User: The target is an RGS domain-containing protein from Caenorhabditis, possibly just one domain of it: MVSFLCFCRSSAAVTPFEPLTAEAVREWAVNFDNLLNSKRGQKEFLSYLKKEHSECNFLFWQSVEKLKAESNQGTVKEMVHTIYHDFLAAEAVMQININATNQGIAREALGNPTPHAFDPVQQEIYGLMKRDSYGRYIRSDSYKELLASFEPEGTNSVTN

The starting design is a 67-residue minibinder: QDEERRRMVEAAERYVDNDGDDDDVEDILFYFDMSNPSFFLIYIYLQRYKASGGDPAEARARIRAFA

Where do they meet?

Model: Mainly along the target's helices. Binder helix 2 faces a lysine-rich stretch that includes target K39, K43, L46, K50 and K66. Binder helix 3 covers a more hydrophobic patch around target L59, M79 and F87, extending to D86 and the loop residues V93 and M94. All structures and outcomes here come from computed predictions, not measurements.

User: What does R7->M/E26->I/S35->N do to the binder?

Model: Predicted binding is weaker, so the starting design stays the parent, the one that further edits build on. In helix 1, M7 loses the arginine's contact with target L5. In helix 2, I26 gives up a salt bridge to target K50, and N35 only grazes target K66. The lost charge pair may matter, but the binder also shifts, and no edit is isolated.

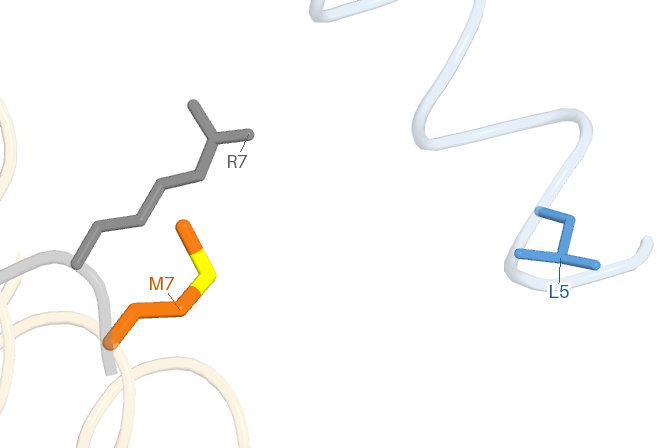
R7->M near target L5, with the old side chain gray, the new one orange and target residues blue. Only one of the repeated predictions is pictured each time, with dashes for its possible hydrogen bonds; the description keeps to bonds found in a majority of the models.

User: And M34->E/Y49->W?

Model: This design ranks lower. M34 in helix 2 rests against target K39, whereas E34 only brushes target K66 as the binder moves. Position 49 in helix 3 has no stable target contact either way, so losing methionine's packing is a plausible cause.

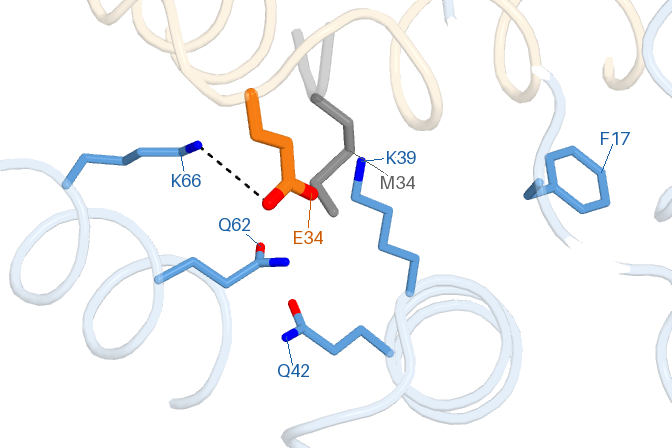
M34->E with target F17, K39 and K66.

User: What about D27->Y/S35->T?

Model: It brings a large predicted loss. Tyrosine cannot reproduce the salt bridge from D27 in helix 2 to target K43, while S35 has no regular partner to lose. The new design cannot be placed reliably, so contacts cannot settle the cause.

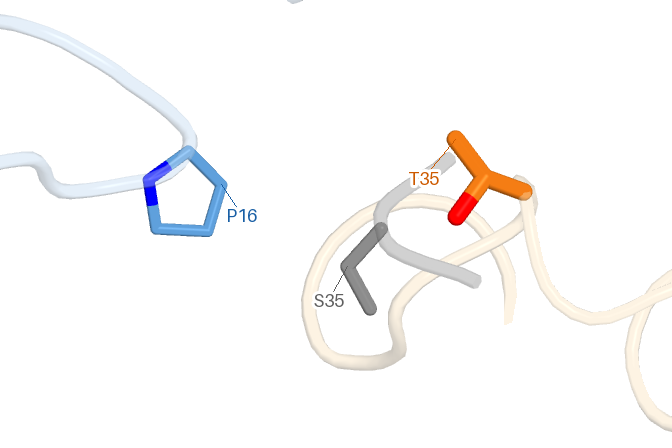
S35->T near target P16, with the variant laid onto the parent's pose.

User: How does Y31->A/M34->N fare?

Model: It is a poorer predicted binder. The Y31 ring in helix 2 lies against target F17 and K43, but alanine meets target P16 instead in a shifted pose. N34 keeps only a faint touch on target K39 and grazes K66. Both edits remove nonpolar surface, which probably loosens the fit.

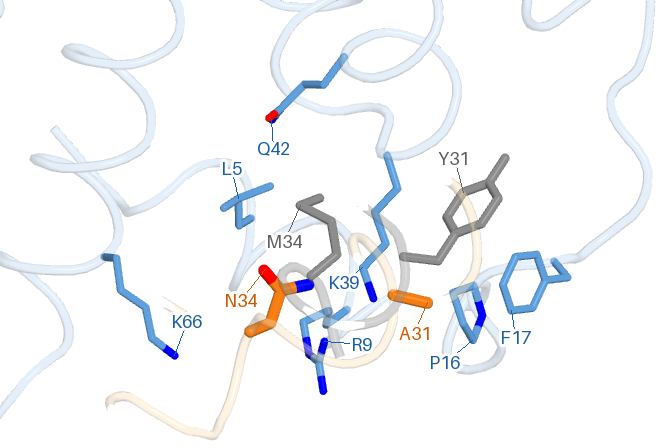
Y31->A/M34->N with target P16, F17, K39 and K66.

User: What happens with V25->D/D33->L/F40->W?

Model: Predicted binding is stronger, and this design becomes the parent. In helix 3, W40 keeps phenylalanine's contacts with target S63, K66 and M79, reaches T82 and I83, and hydrogen-bonds to S63. In helix 2, L33 replaces a salt bridge to target K66 with packing, while position 25 stays off the interface. Tryptophan's larger ring and NH group seem to suit this partly polar patch, though the gain belongs to the edits together.

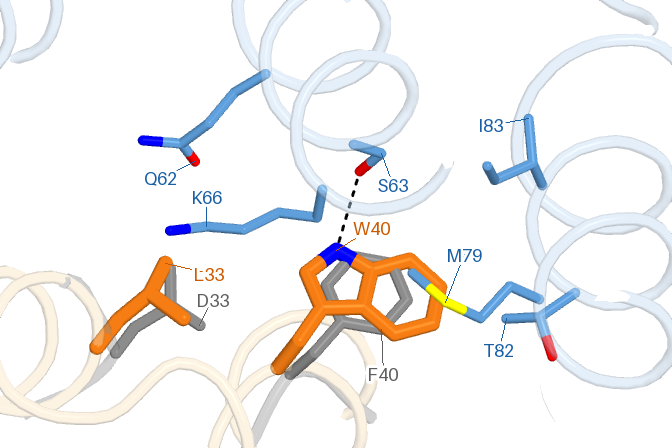
F40->W and D33->L with target S63, K66, M79, T82 and I83.

User: What does F30->E/Y49->W give?

Model: The design ranks far lower. F30 in helix 2 sits against target Q42, K43 and L46. Glutamate still touches L46 and forms salt bridges to target K43 and K50, while W49 again finds no partner. This suggests that charge pairs cannot replace the ring's packing, although W49 may contribute.

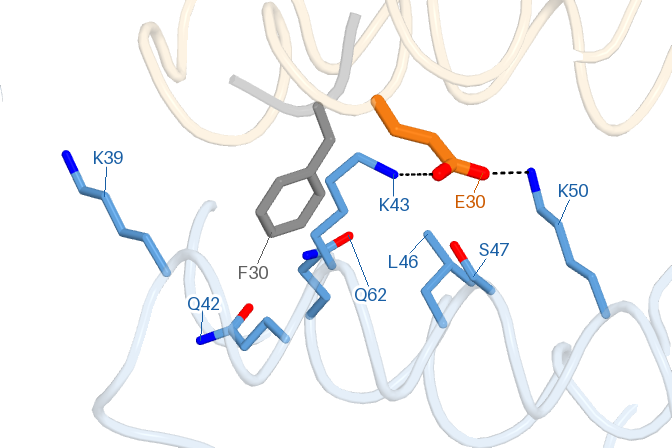
F30->E with target Q42, K43, L46 and K50.

User: And D24->T/A51->L?

Model: This is a predicted gain, and both edits pass into the new parent. In helix 3, A51 hardly reaches target V93 and M94, whereas leucine settles against M94. Binder I44 also picks up target L59. Position 24 in helix 2 makes no lasting contact, so fuller hydrophobic packing is the likelier explanation.

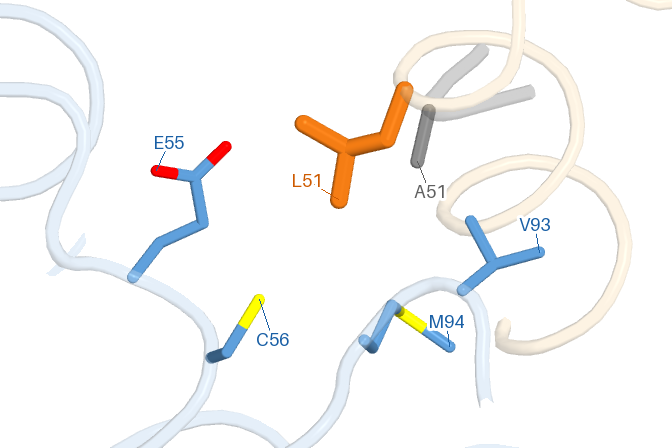
A51->L with target V93 and M94.

User: How about S35->G/I44->L?

Model: Predicted binding is much weaker. In helix 3, L44 retains target F87 and M94 but loses L59, so isoleucine's branching may fit better. Position 35 trades a glancing contact with target A13 for one with F17, and glycine could also destabilize helix 2.

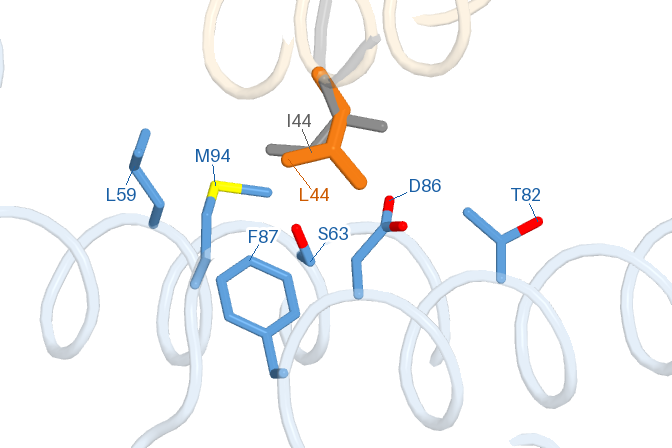
I44->L with target L59, F87 and M94.

User: What comes of F30->Y/L51->R?

Model: It makes a much poorer predicted binder. Y30 gains a hydrogen bond to target Q62 but loses packing against Q42. R51 still contacts target M94 and adds a salt bridge to E55. Elsewhere, binder L33 leaves target K66, and binder W40 leaves target M79. The new polar bonds apparently fail to offset the disturbed packing.

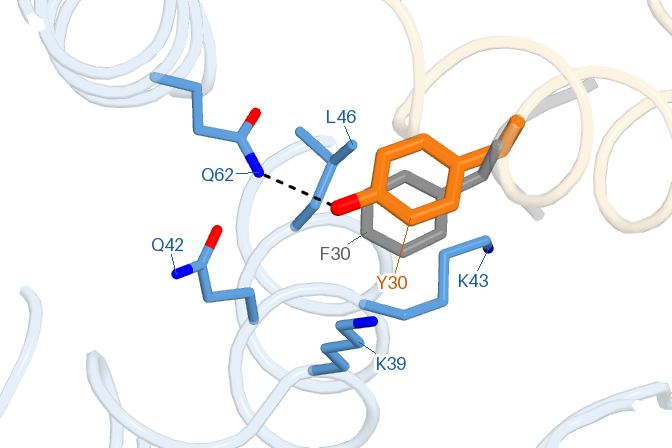
F30->Y with target Q42, K43, L46 and Q62.

User: And E4->Y/Y31->V/W40->Q?

Model: The predicted loss is large. In the parent, E4 in helix 1 touches target A13, Y31 covers target F17 and K43, and W40 spans the patch around target M79. Removing both rings plausibly costs much of that packing, but the new pose is too uncertain to interpret.

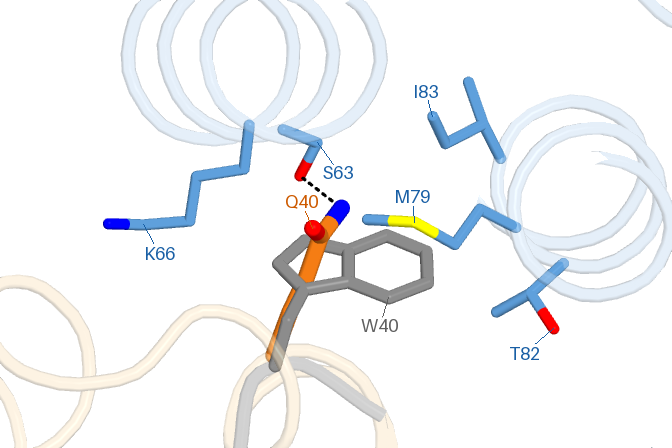
W40->Q with target S63, K66, M79, T82 and I83.

User: What does M34->E/I44->L do?

Model: It ranks lower than the parent. The binder shifts, and E34 forms salt bridges to target K39 and K66 but lacks the contact that methionine now makes with target F17. L44 again misses target L59. Either lost hydrophobic contact could be responsible.

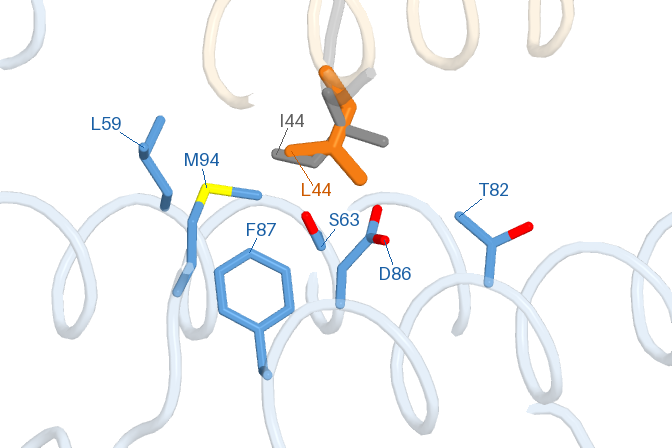
I44->L with target L59, F87 and M94.

User: How does E4->D/D27->N compare?

Model: Predicted binding is essentially unchanged, and the parent stays. The shorter D4 lets go of target A13. N27 still lies against target K43, with a hydrogen bond replacing the salt bridge. Neither the A13 contact nor the charge at binder position 27 appears essential.

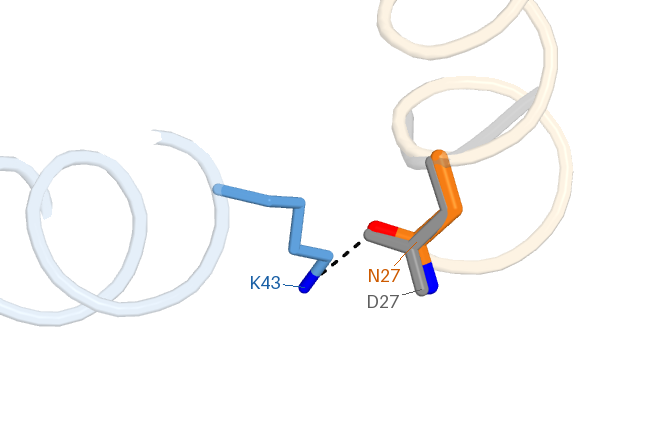
D27->N with target K43.

User: What about L29->N/P37->G?

Model: It ranks about level with the parent and is not carried forward. Neither original residue has a consistent target contact. N29 in helix 2 now skims target L46 and K50, and G37 in helix 3 skims target E70 and M79. As the binder moves, its D25 takes over target K50 from E26, and its E26 takes over target K43 from D27. That exchange of salt bridges may explain the even result.

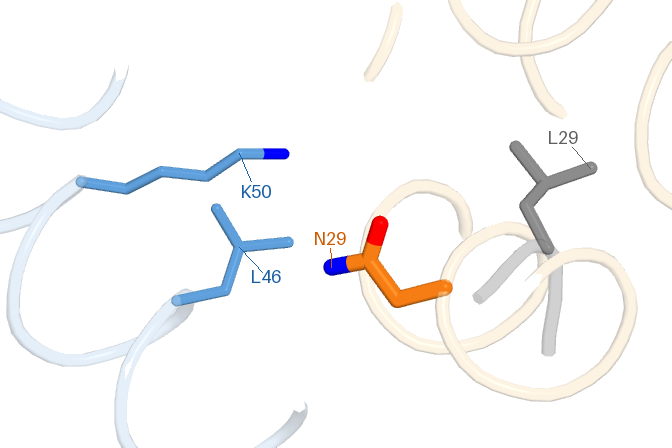
L29->N with target L46 and K50.

User: And L29->N/M34->E?

Model: Here predicted binding is far weaker. In a shifted pose, N29 meets target L46 and hydrogen-bonds to Q62. E34 pairs with target K39 but loses F17, and binder F30 loses target Q42. Since L29->N is tolerated alongside P37->G, suspicion falls on M34->E, though it is not tested alone.

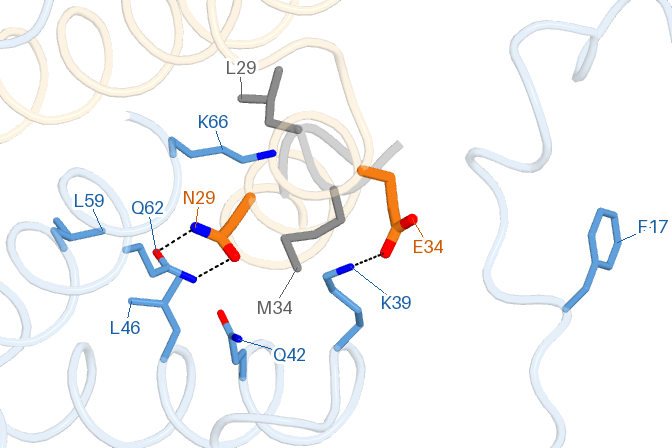
M34->E and L29->N with target F17, K39, L46 and Q62.

User: What happens with R7->S/E26->L/R48->F?

Model: The design ranks much lower. S7 drops a marginal contact with target V14, and L26 cannot keep the salt bridge to target K50. In helix 3, F48 retains target V93 and M94 and adds C56, but forfeits arginine's salt bridge to target D86. The binder moves, and its F30 loses target Q42, K43 and L46. The two charge pairs may help hold the helices in position.

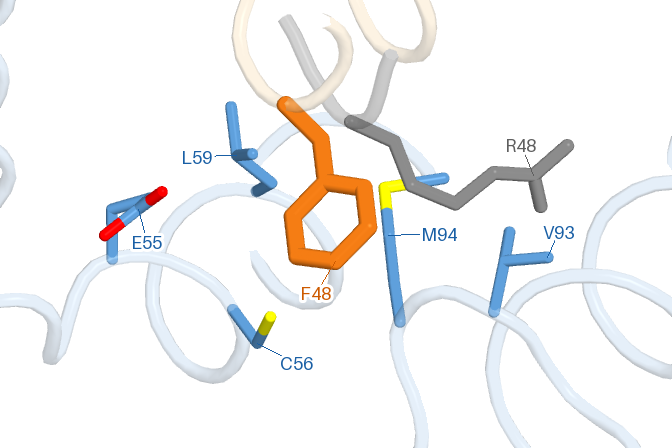
R48->F with target C56, V93 and M94, with the old binder laid onto the new pose.

User: How does F30->W/L33->W/R48->Y fare?

Model: It is a far poorer predicted binder. The tryptophans may crowd the places where F30 meets target Q42, K43 and L46 and where L33 meets target K66. Tyrosine also lacks the charge to pair with target D86. No dependable pose emerges, so these explanations remain conjecture.

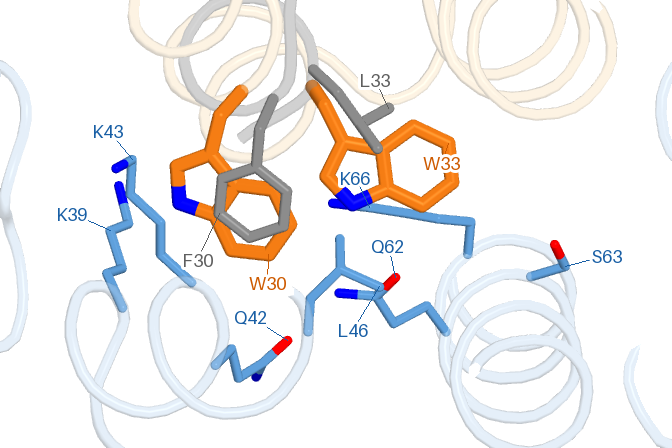
F30->W/L33->W with target Q42, K43, L46 and K66.

User: Which design is best overall?

Model: The one carrying D24->T/V25->D/D33->L/F40->W/A51->L, whose interface is predicted with confidence and which ranks far higher than the start: QDEERRRMVEAAERYVDNDGDDDTDEDILFYFLMSNPSFWLIYIYLQRYKLSGGDPAEARARIRAFA

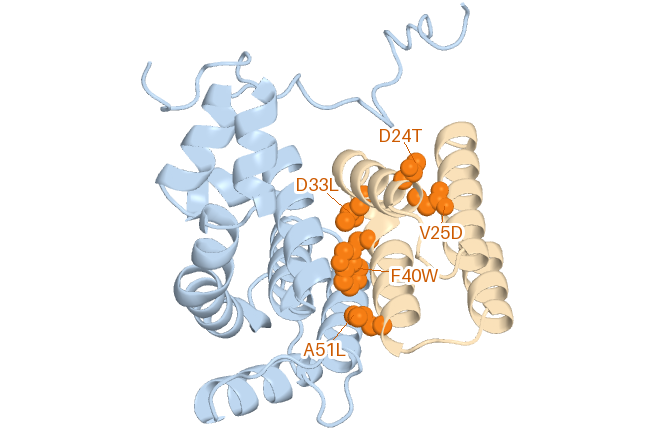
The final complex, with the target pale blue, the binder pale orange and side chains that differ from the start as orange spheres.

User: What does this target want from a binder?

Model: The predictions favor two closely packed helices, although all the evidence comes from combined edits. On binder helix 3, they favor tryptophan at 40 against target S63, M79, T82 and I83, isoleucine at 44 against target L59 and F87, and leucine at 51 against target M94. On helix 2, they favor aromatic F30 and Y31 and nonpolar L33 and M34, which lie against target F17, L46 and the long lysine side chains. Charge appears useful where binder E26 meets target K50 and binder R48 meets target D86, while position 27 accepts aspartate or asparagine.

Designs rank lower when they put polar residues at 34, remove the rings at 31 or 40, replace F30, change I44 to leucine, or give up the charges at 26 and 48. Above all, the predictions argue against trading nonpolar side chains for extra salt bridges: those gained at binder positions 30, 34 and 51 all come with weaker predicted binding.